Scientist: What is the target, and where is the site?

Colleague: It is a HicA family toxin from a type II toxin-antitoxin system in Rhodocyclales. The site is mostly helical, with an acidic patch beside hydrophobic and polar side chains.

Scientist: The target sequence is: MSNKAKQVARLRSLPADFTWDEATRLLKLCGFEQLKSKGGSGRKFRHGSGVKFFAHEPHPEPILKKYALEDLIEALQNAGEIE

The starting binder, a nanobody, is: QVQLQESGGGLVQPGGSLRLSCAASGDISSLRALGWYRQSPGKQRELVATIFSSGSTLHVYSVKGRFTISRENAKNAWYLQMNSLKPEDTGVYYCHARDFDHEESWGQGTQVTVSS

Predicted structure:
């Protein structure tokens, strides 16, 4: 199983410990690039298809909440990168 | 918060089908995500499927290809069509809604039992 496939399987389980680093790494593996931010915790990503993803970088703990994981899954699906 | 009520649970043989319905007390067109969760005996509640405000759907791997989530905004309702049911699908099924402020609403649950 590829590293991308392993990370997608982990994401789909909606784990309580999915980190920001895991999310950004998976986004990059799936062809998203991070756009320049102006400050604050907001982070924007764009896929070559035109699909965008936005999330707040979690603080102080680097752990994403369940709803952010669901939104991440939706973005990856809309970009055609996962089923 | 909207109030949610499940219906359509019951006893069914393996390979059978059920359709669960969730009725909401208010307008669902403004909600971010509508979903179904289940809880098997001795286990934690787990996601089964979500339909997003965009119309996109998410099904967990164990039900993909067998279960289908859908919605009817005009009826303030969403559904889970469950085909090819297996004994491991047995559990209490809860409908779930989340708004854009991340506030959640839960139904009281409906029992689904898959047994020969």
């Amino acid at each position: 199983m590829s590293n991308k496939a392993k990370q997608v399987a982990r994401l789909r389980s909606l784990p309580a410990d999915f980190t920001w680093d895991e999310a950004t790494r998976l986004l990059k593996l799936c062809g998203f690039e991070q756009l320049k931010s102006k400050g604050g915790s907001g982070r924007k990503f764009r896929h070559g298809s035109g699909v965008k993803f936005f999330a707040h970088e979690p603080h102080p703990e680097p752990i994403l909440k369940k709803y952010a994981l669901e939104d991440l899954i939706e973005a990856l699906q809309n970009a055609g990168e996962i089923e | 918060q909207v109030q949610l009520q499940e219906s359509g649970g019951g006893l069914v043989q393996p390979g059978g089908s059920l359709r669960l319905s969730c009725a909401a007390s208010g307008d669902i067109s403004s909600l971010r995500a509508l979903g179904w969760y289940r809880q098997s005996p001795g286990k934690q509640r787990e996601l089964v499927a979500t339909i997003f405000s965009s119309g996109s759907t998410l099904h967990v791997y164990s039900v993909k290809g067998r279960f289908t989530i859908s919605r009817e905004n005009a009826k303030n309702a969403w559904y889970l069509q469950m085909n090819s049911l297996k004994p491991e699908d047995t559990g209490v099924y809860y409908c779930h809604a989340r708004d854009f402020d991340h506030e959640e609403s839960w139904g009281q649950g409906t029992q689904v039992t898959v047994s020969s």

Numbering runs sequentially along each chain, and all mutations are in the nanobody.

Colleague: All structures and outcomes here are computed predictions, not measurements.

Scientist: What do S56→L and L58→M in CDR2 do, with H102→G in CDR3?

Colleague: The mutant scores far below the start. Originally, S56 hydrogen-bonds to target N78, while L58 and H102 rest against target I73 and Y67, respectively. Leucine cannot make that bond and glycine has no ring to pack, but the mutant cannot be placed reliably, so the cause is uncertain.

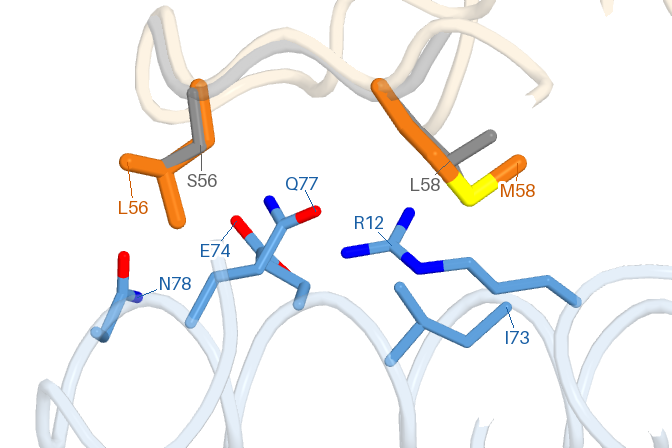
L58→M and S56→L overlaid on the starting pose, with old side chains gray, new ones orange, and target R12, I73, E74, Q77 and N78 blue. The close-ups each come from a single predicted structure, whose polar contacts are dashed; the text counts only contacts that most of the models share.

Scientist: And H96→D with R98→E, in CDR3?

Colleague: They are predicted to weaken binding greatly. H96 has no stable contact, but R98 lies against target Y67 and forms salt bridges with E70 and D71. No dependable pose emerges; the acidic patch plausibly repels the added negative charges.

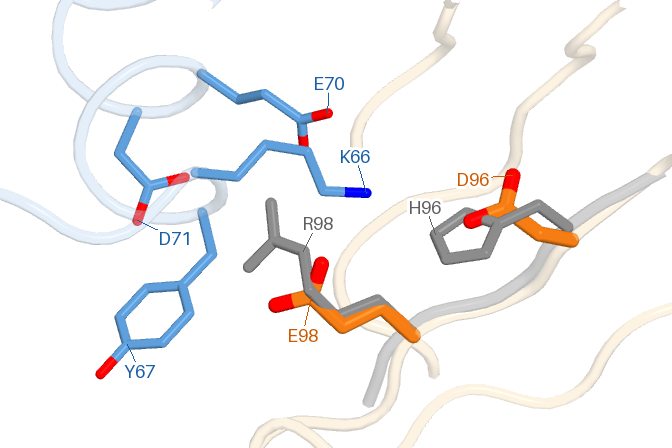
R98→E and H96→D overlaid on the starting pose, near target Y67, E70 and D71.

Scientist: What about L31→F in CDR1?

Colleague: It scores about level with the start and is not kept. Neither side chain steadily touches the target, though framework Y37 gains contact with target K66.

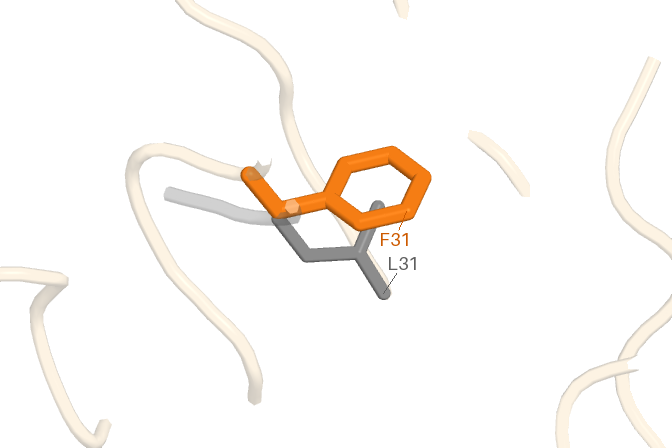
L31→F, with no target residue close enough to draw.

Scientist: And H102→L alone?

Colleague: That is expected to hurt badly. The binder's placement becomes uncertain, suggesting that leucine cannot replace histidine's flat, polar ring against target Y67.

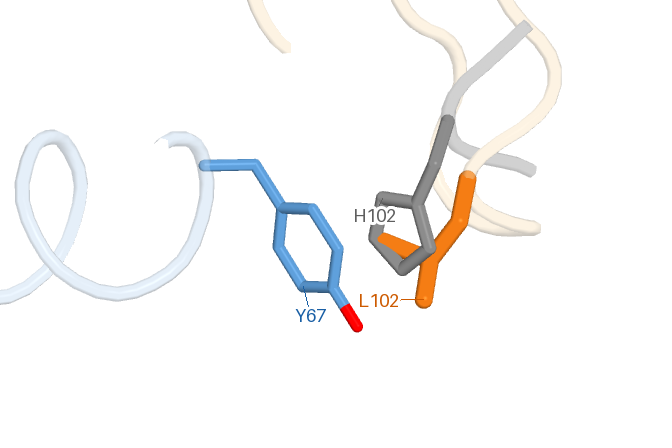
H102→L beside target Y67.

Scientist: What of H102→F, with R32→G in CDR1?

Colleague: The pair is predicted to destabilize the complex severely, leaving no trustworthy pose. Glycine cannot form R32's salt bridges to target D71 and E74, so phenylalanine's own effect is unclear.

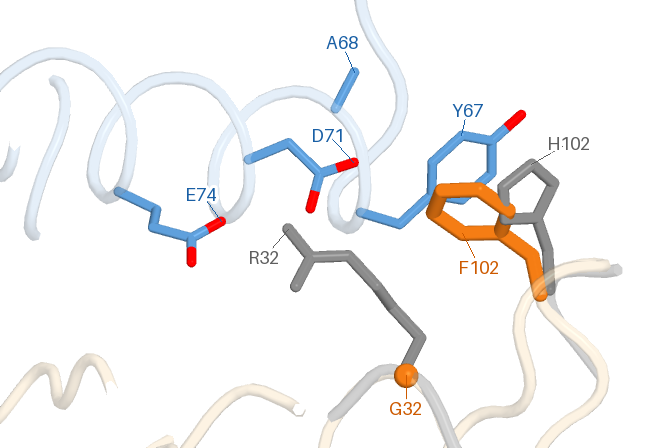
H102→F and R32→G overlaid on the starting pose, near target Y67, D71 and E74.

Scientist: How do S54→A and T57→I in CDR2 fare?

Colleague: They are predicted to diminish binding. S54's hydrogen bond to target E74 and T57's backbone bond to target Q77 fade to glancing contacts. Binder S56 switches its hydrogen bond from target N78 to E74, apparently without making up the loss.

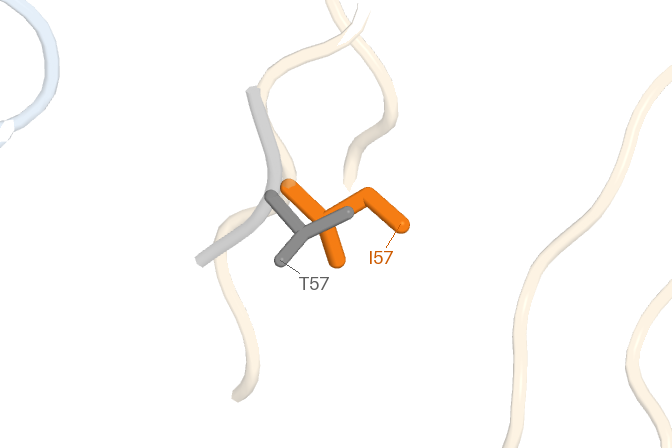
T57→I, with no target residue close enough to draw.

Scientist: And T50→K in CDR2, with L58→K and R98→F?

Colleague: This mutant scores far below the start, with no reliable placement. T50 only grazes target E70. Losing R98's salt bridges and putting a charge beside hydrophobic target I73 could both be costly.

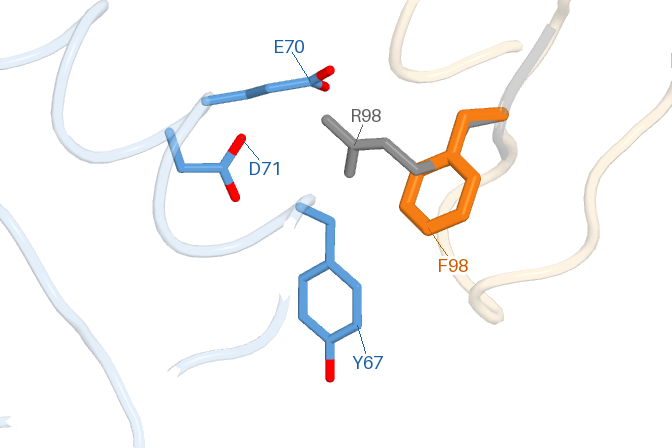
R98→F overlaid on the starting pose, near target Y67, E70 and D71.

Scientist: What does R32→K do?

Colleague: It is predicted to strengthen binding, and this mutant becomes the running best. Lysine keeps the salt bridge to target E74 but loses D71, and binder S56 eases away from E74. These contacts do not explain the gain.

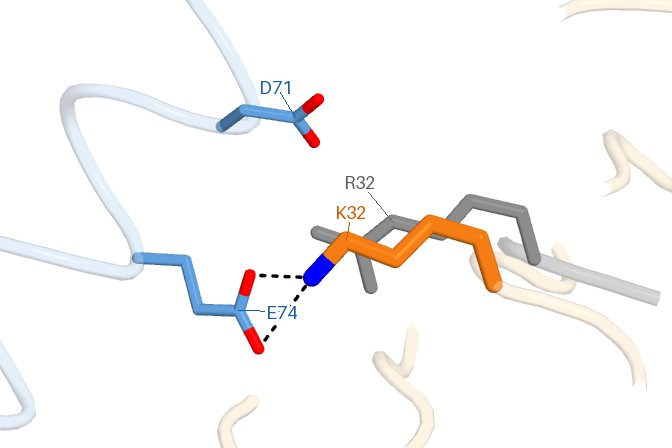
R32→K beside target D71 and E74.

Scientist: And S56→N on that background?

Colleague: It scores below the running best. Serine now only brushes target E74, Q77 and N78, whereas asparagine lies against Q77 and hydrogen-bonds to N78. Framework K64 also gains a salt bridge to target E83. The added contacts leave the drop unexplained.

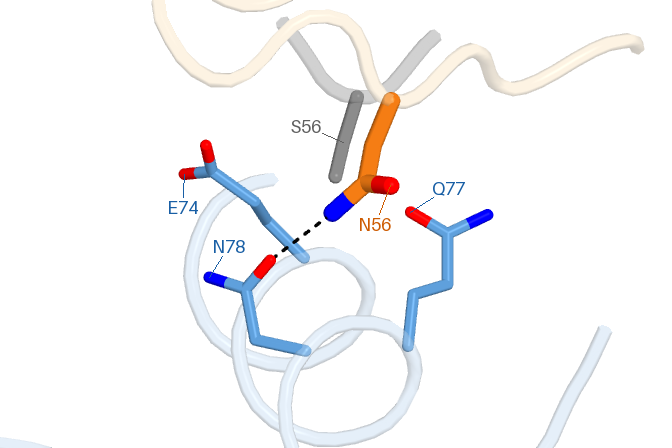
S56→N beside target E74, Q77 and N78.

Scientist: What about L31→F with L58→I?

Colleague: Together they are predicted to boost binding, and both join K32 in the running best. F31 still has no steady contact. Isoleucine keeps target I73 and also reaches E70, while binder R98 loses its bridge to E70. The different branching may fit better, since L31→F was neutral earlier, though on another background.

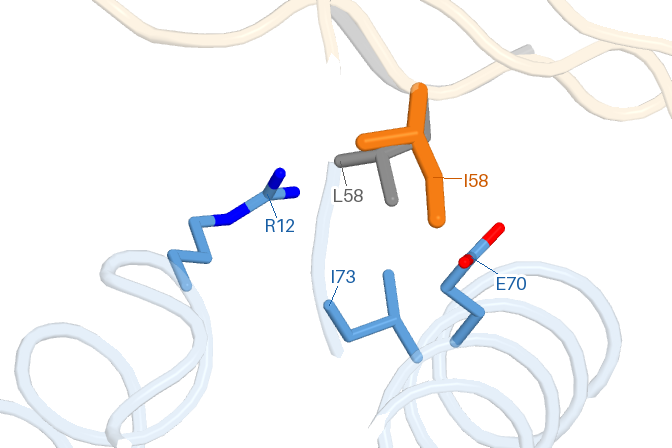
L58→I beside target R12, E70 and I73.

Scientist: And T50→Y, I58→Y and R98→K?

Colleague: They are expected to hurt greatly, and the pose is unresolved. In the running best, T50 hydrogen-bonds to target E70, which I58 also touches. Tyrosines may crowd that spot, and lysine lacks arginine's flat end for packing against target Y67.

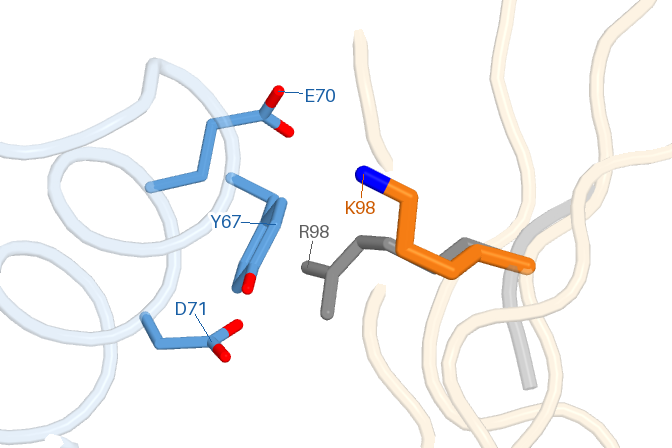
R98→K overlaid on the running best's pose, near target Y67, E70 and D71.

Scientist: What happens with K32→R, I58→L and, in CDR3, D101→S?

Colleague: The mutant scores far below the running best. The reversions restore starting contacts, including salt bridges from R32 to target D71 and from R98 to target E70, but position 58 stops touching E70. Neither residue at 101 makes steady contact. Undoing earlier gains probably contributes; the share of D101→S is unknown.

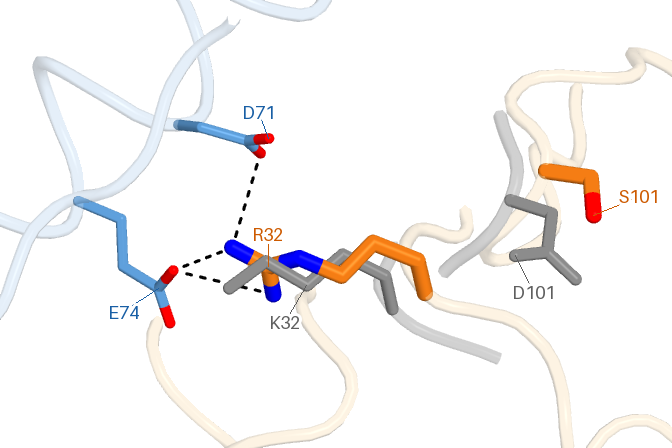
K32→R and D101→S, with target D71 and E74.

Scientist: And K32→S, T57→S and R98→K?

Colleague: They are predicted to weaken binding sharply, with no credible pose. Serine cannot keep K32's salt bridge to target E74, though it could in principle keep T57's backbone bond to Q77. Lysine preserves the charge at 98, but its effect again cannot be separated.

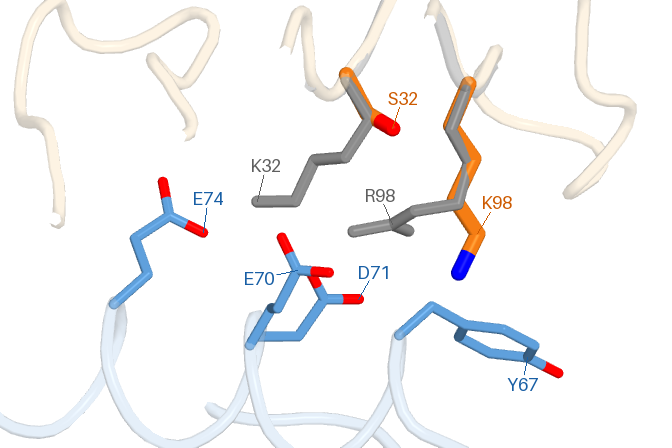
R98→K and K32→S overlaid on the running best's pose, near target Y67, E70, D71 and E74.

Scientist: How about F52→L and S56→D in CDR2?

Colleague: They are predicted to destabilize the complex greatly. F52's ring covers target E70 and E74, and S56 hydrogen-bonds to target N78. The new arrangement is uncertain, but leucine offers less surface, and aspartate brings negative charge near E74.

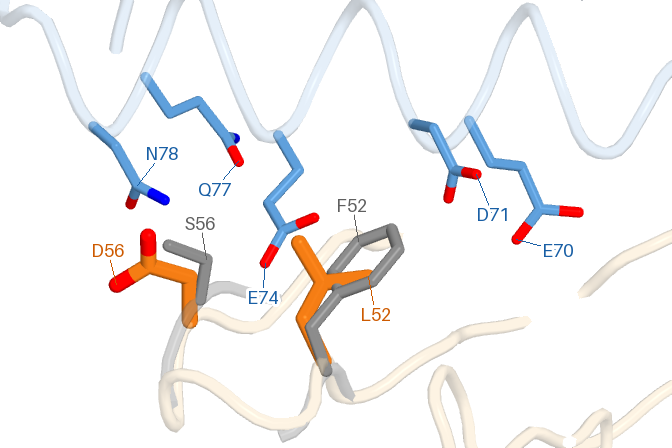
F52→L and S56→D overlaid on the running best's pose, near target E70, E74 and N78.

Scientist: And S54→P, S56→D and I58→Y?

Colleague: This mutant scores far below the running best and cannot be placed with confidence. Proline removes the hydroxyl that bonds to target E74 and may distort the loop. Aspartate's charge and tyrosine's bulk are again suspects.

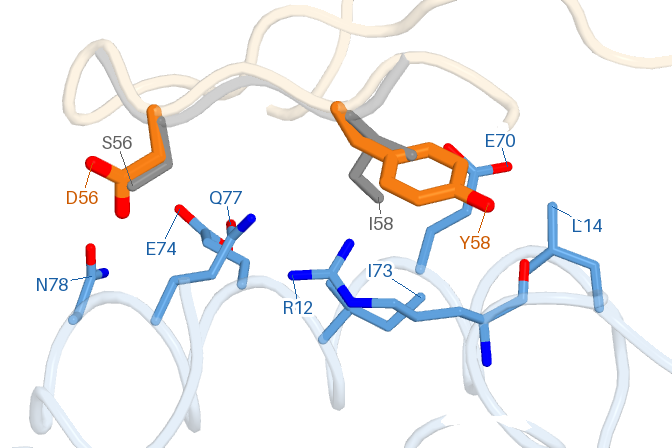
I58→Y and S56→D overlaid on the running best's pose, near target R12, I73, E74 and N78.

Scientist: What about S54→G, S56→N and I58→N?

Colleague: They are expected to help, and all are carried forward. Glycine gives up the hydrogen bond to target E74, and the pose shifts. N56 keeps the bond to target N78 and adds bonding and packing with Q77. N58 leaves target E70, retains I73, and lies against R12, hydrogen-bonding to its backbone and side chain.

Binder F52 gains target I73, framework V60 meets target S13, and R98 regains its bridge to target E70 as T50 loses its bond there. Glycine's flexibility may let the asparagines settle, which could explain why S56→N alone scores lower, but no single mutation can take the credit.

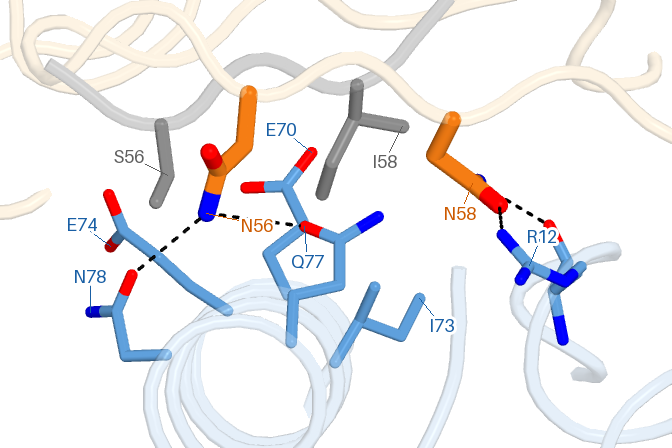
S56→N and I58→N beside target R12, I73, Q77 and N78.

Scientist: Which design is best overall?

Colleague: That mutant, which scores far above the start and has a confidently predicted interface. It carries L31→F, R32→K, S54→G, S56→N and L58→N.

Its sequence is: QVQLQESGGGLVQPGGSLRLSCAASGDISSFKALGWYRQSPGKQRELVATIFSGGNTNHVYSVKGRFTISRENAKNAWYLQMNSLKPEDTGVYYCHARDFDHEESWGQGTQVTVSS

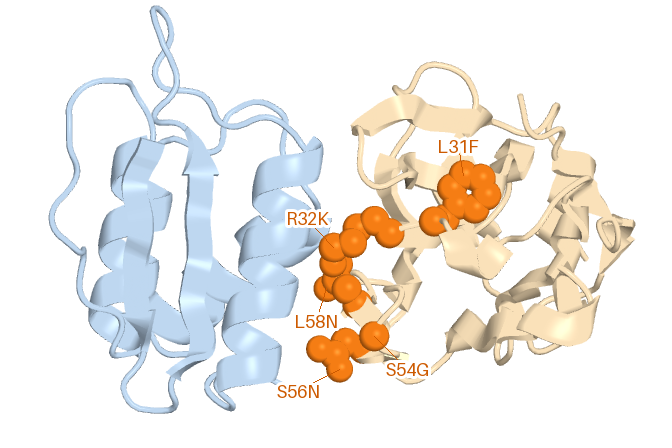
The final complex, with the target pale blue, the binder pale orange, and side chains that differ from the start as orange spheres.

Scientist: So what does this target want from a binder?

Colleague: The predictions favor positive charges facing the acidic helix: lysine at 32 for target E74, and arginine at 98 for E70 and D71. They favor keeping flat side chains, with binder R98 and H102 against target Y67 and binder F52 across E70, I73 and E74. Alongside glycine at 54, they favor neutral amides at 56 and 58 for target Q77, N78 and R12, while T57 keeps its backbone bond to Q77. Framework L47, V60 and Y61 add packing against target L14, S13 and M1.

They disfavor leucine at 102 and combinations that put acids near the acidic patch, remove the charge at 32, replace R98 or place tyrosine at 58, although those combinations leave individual blame uncertain. Extra contacts alone do not ensure stronger predicted binding.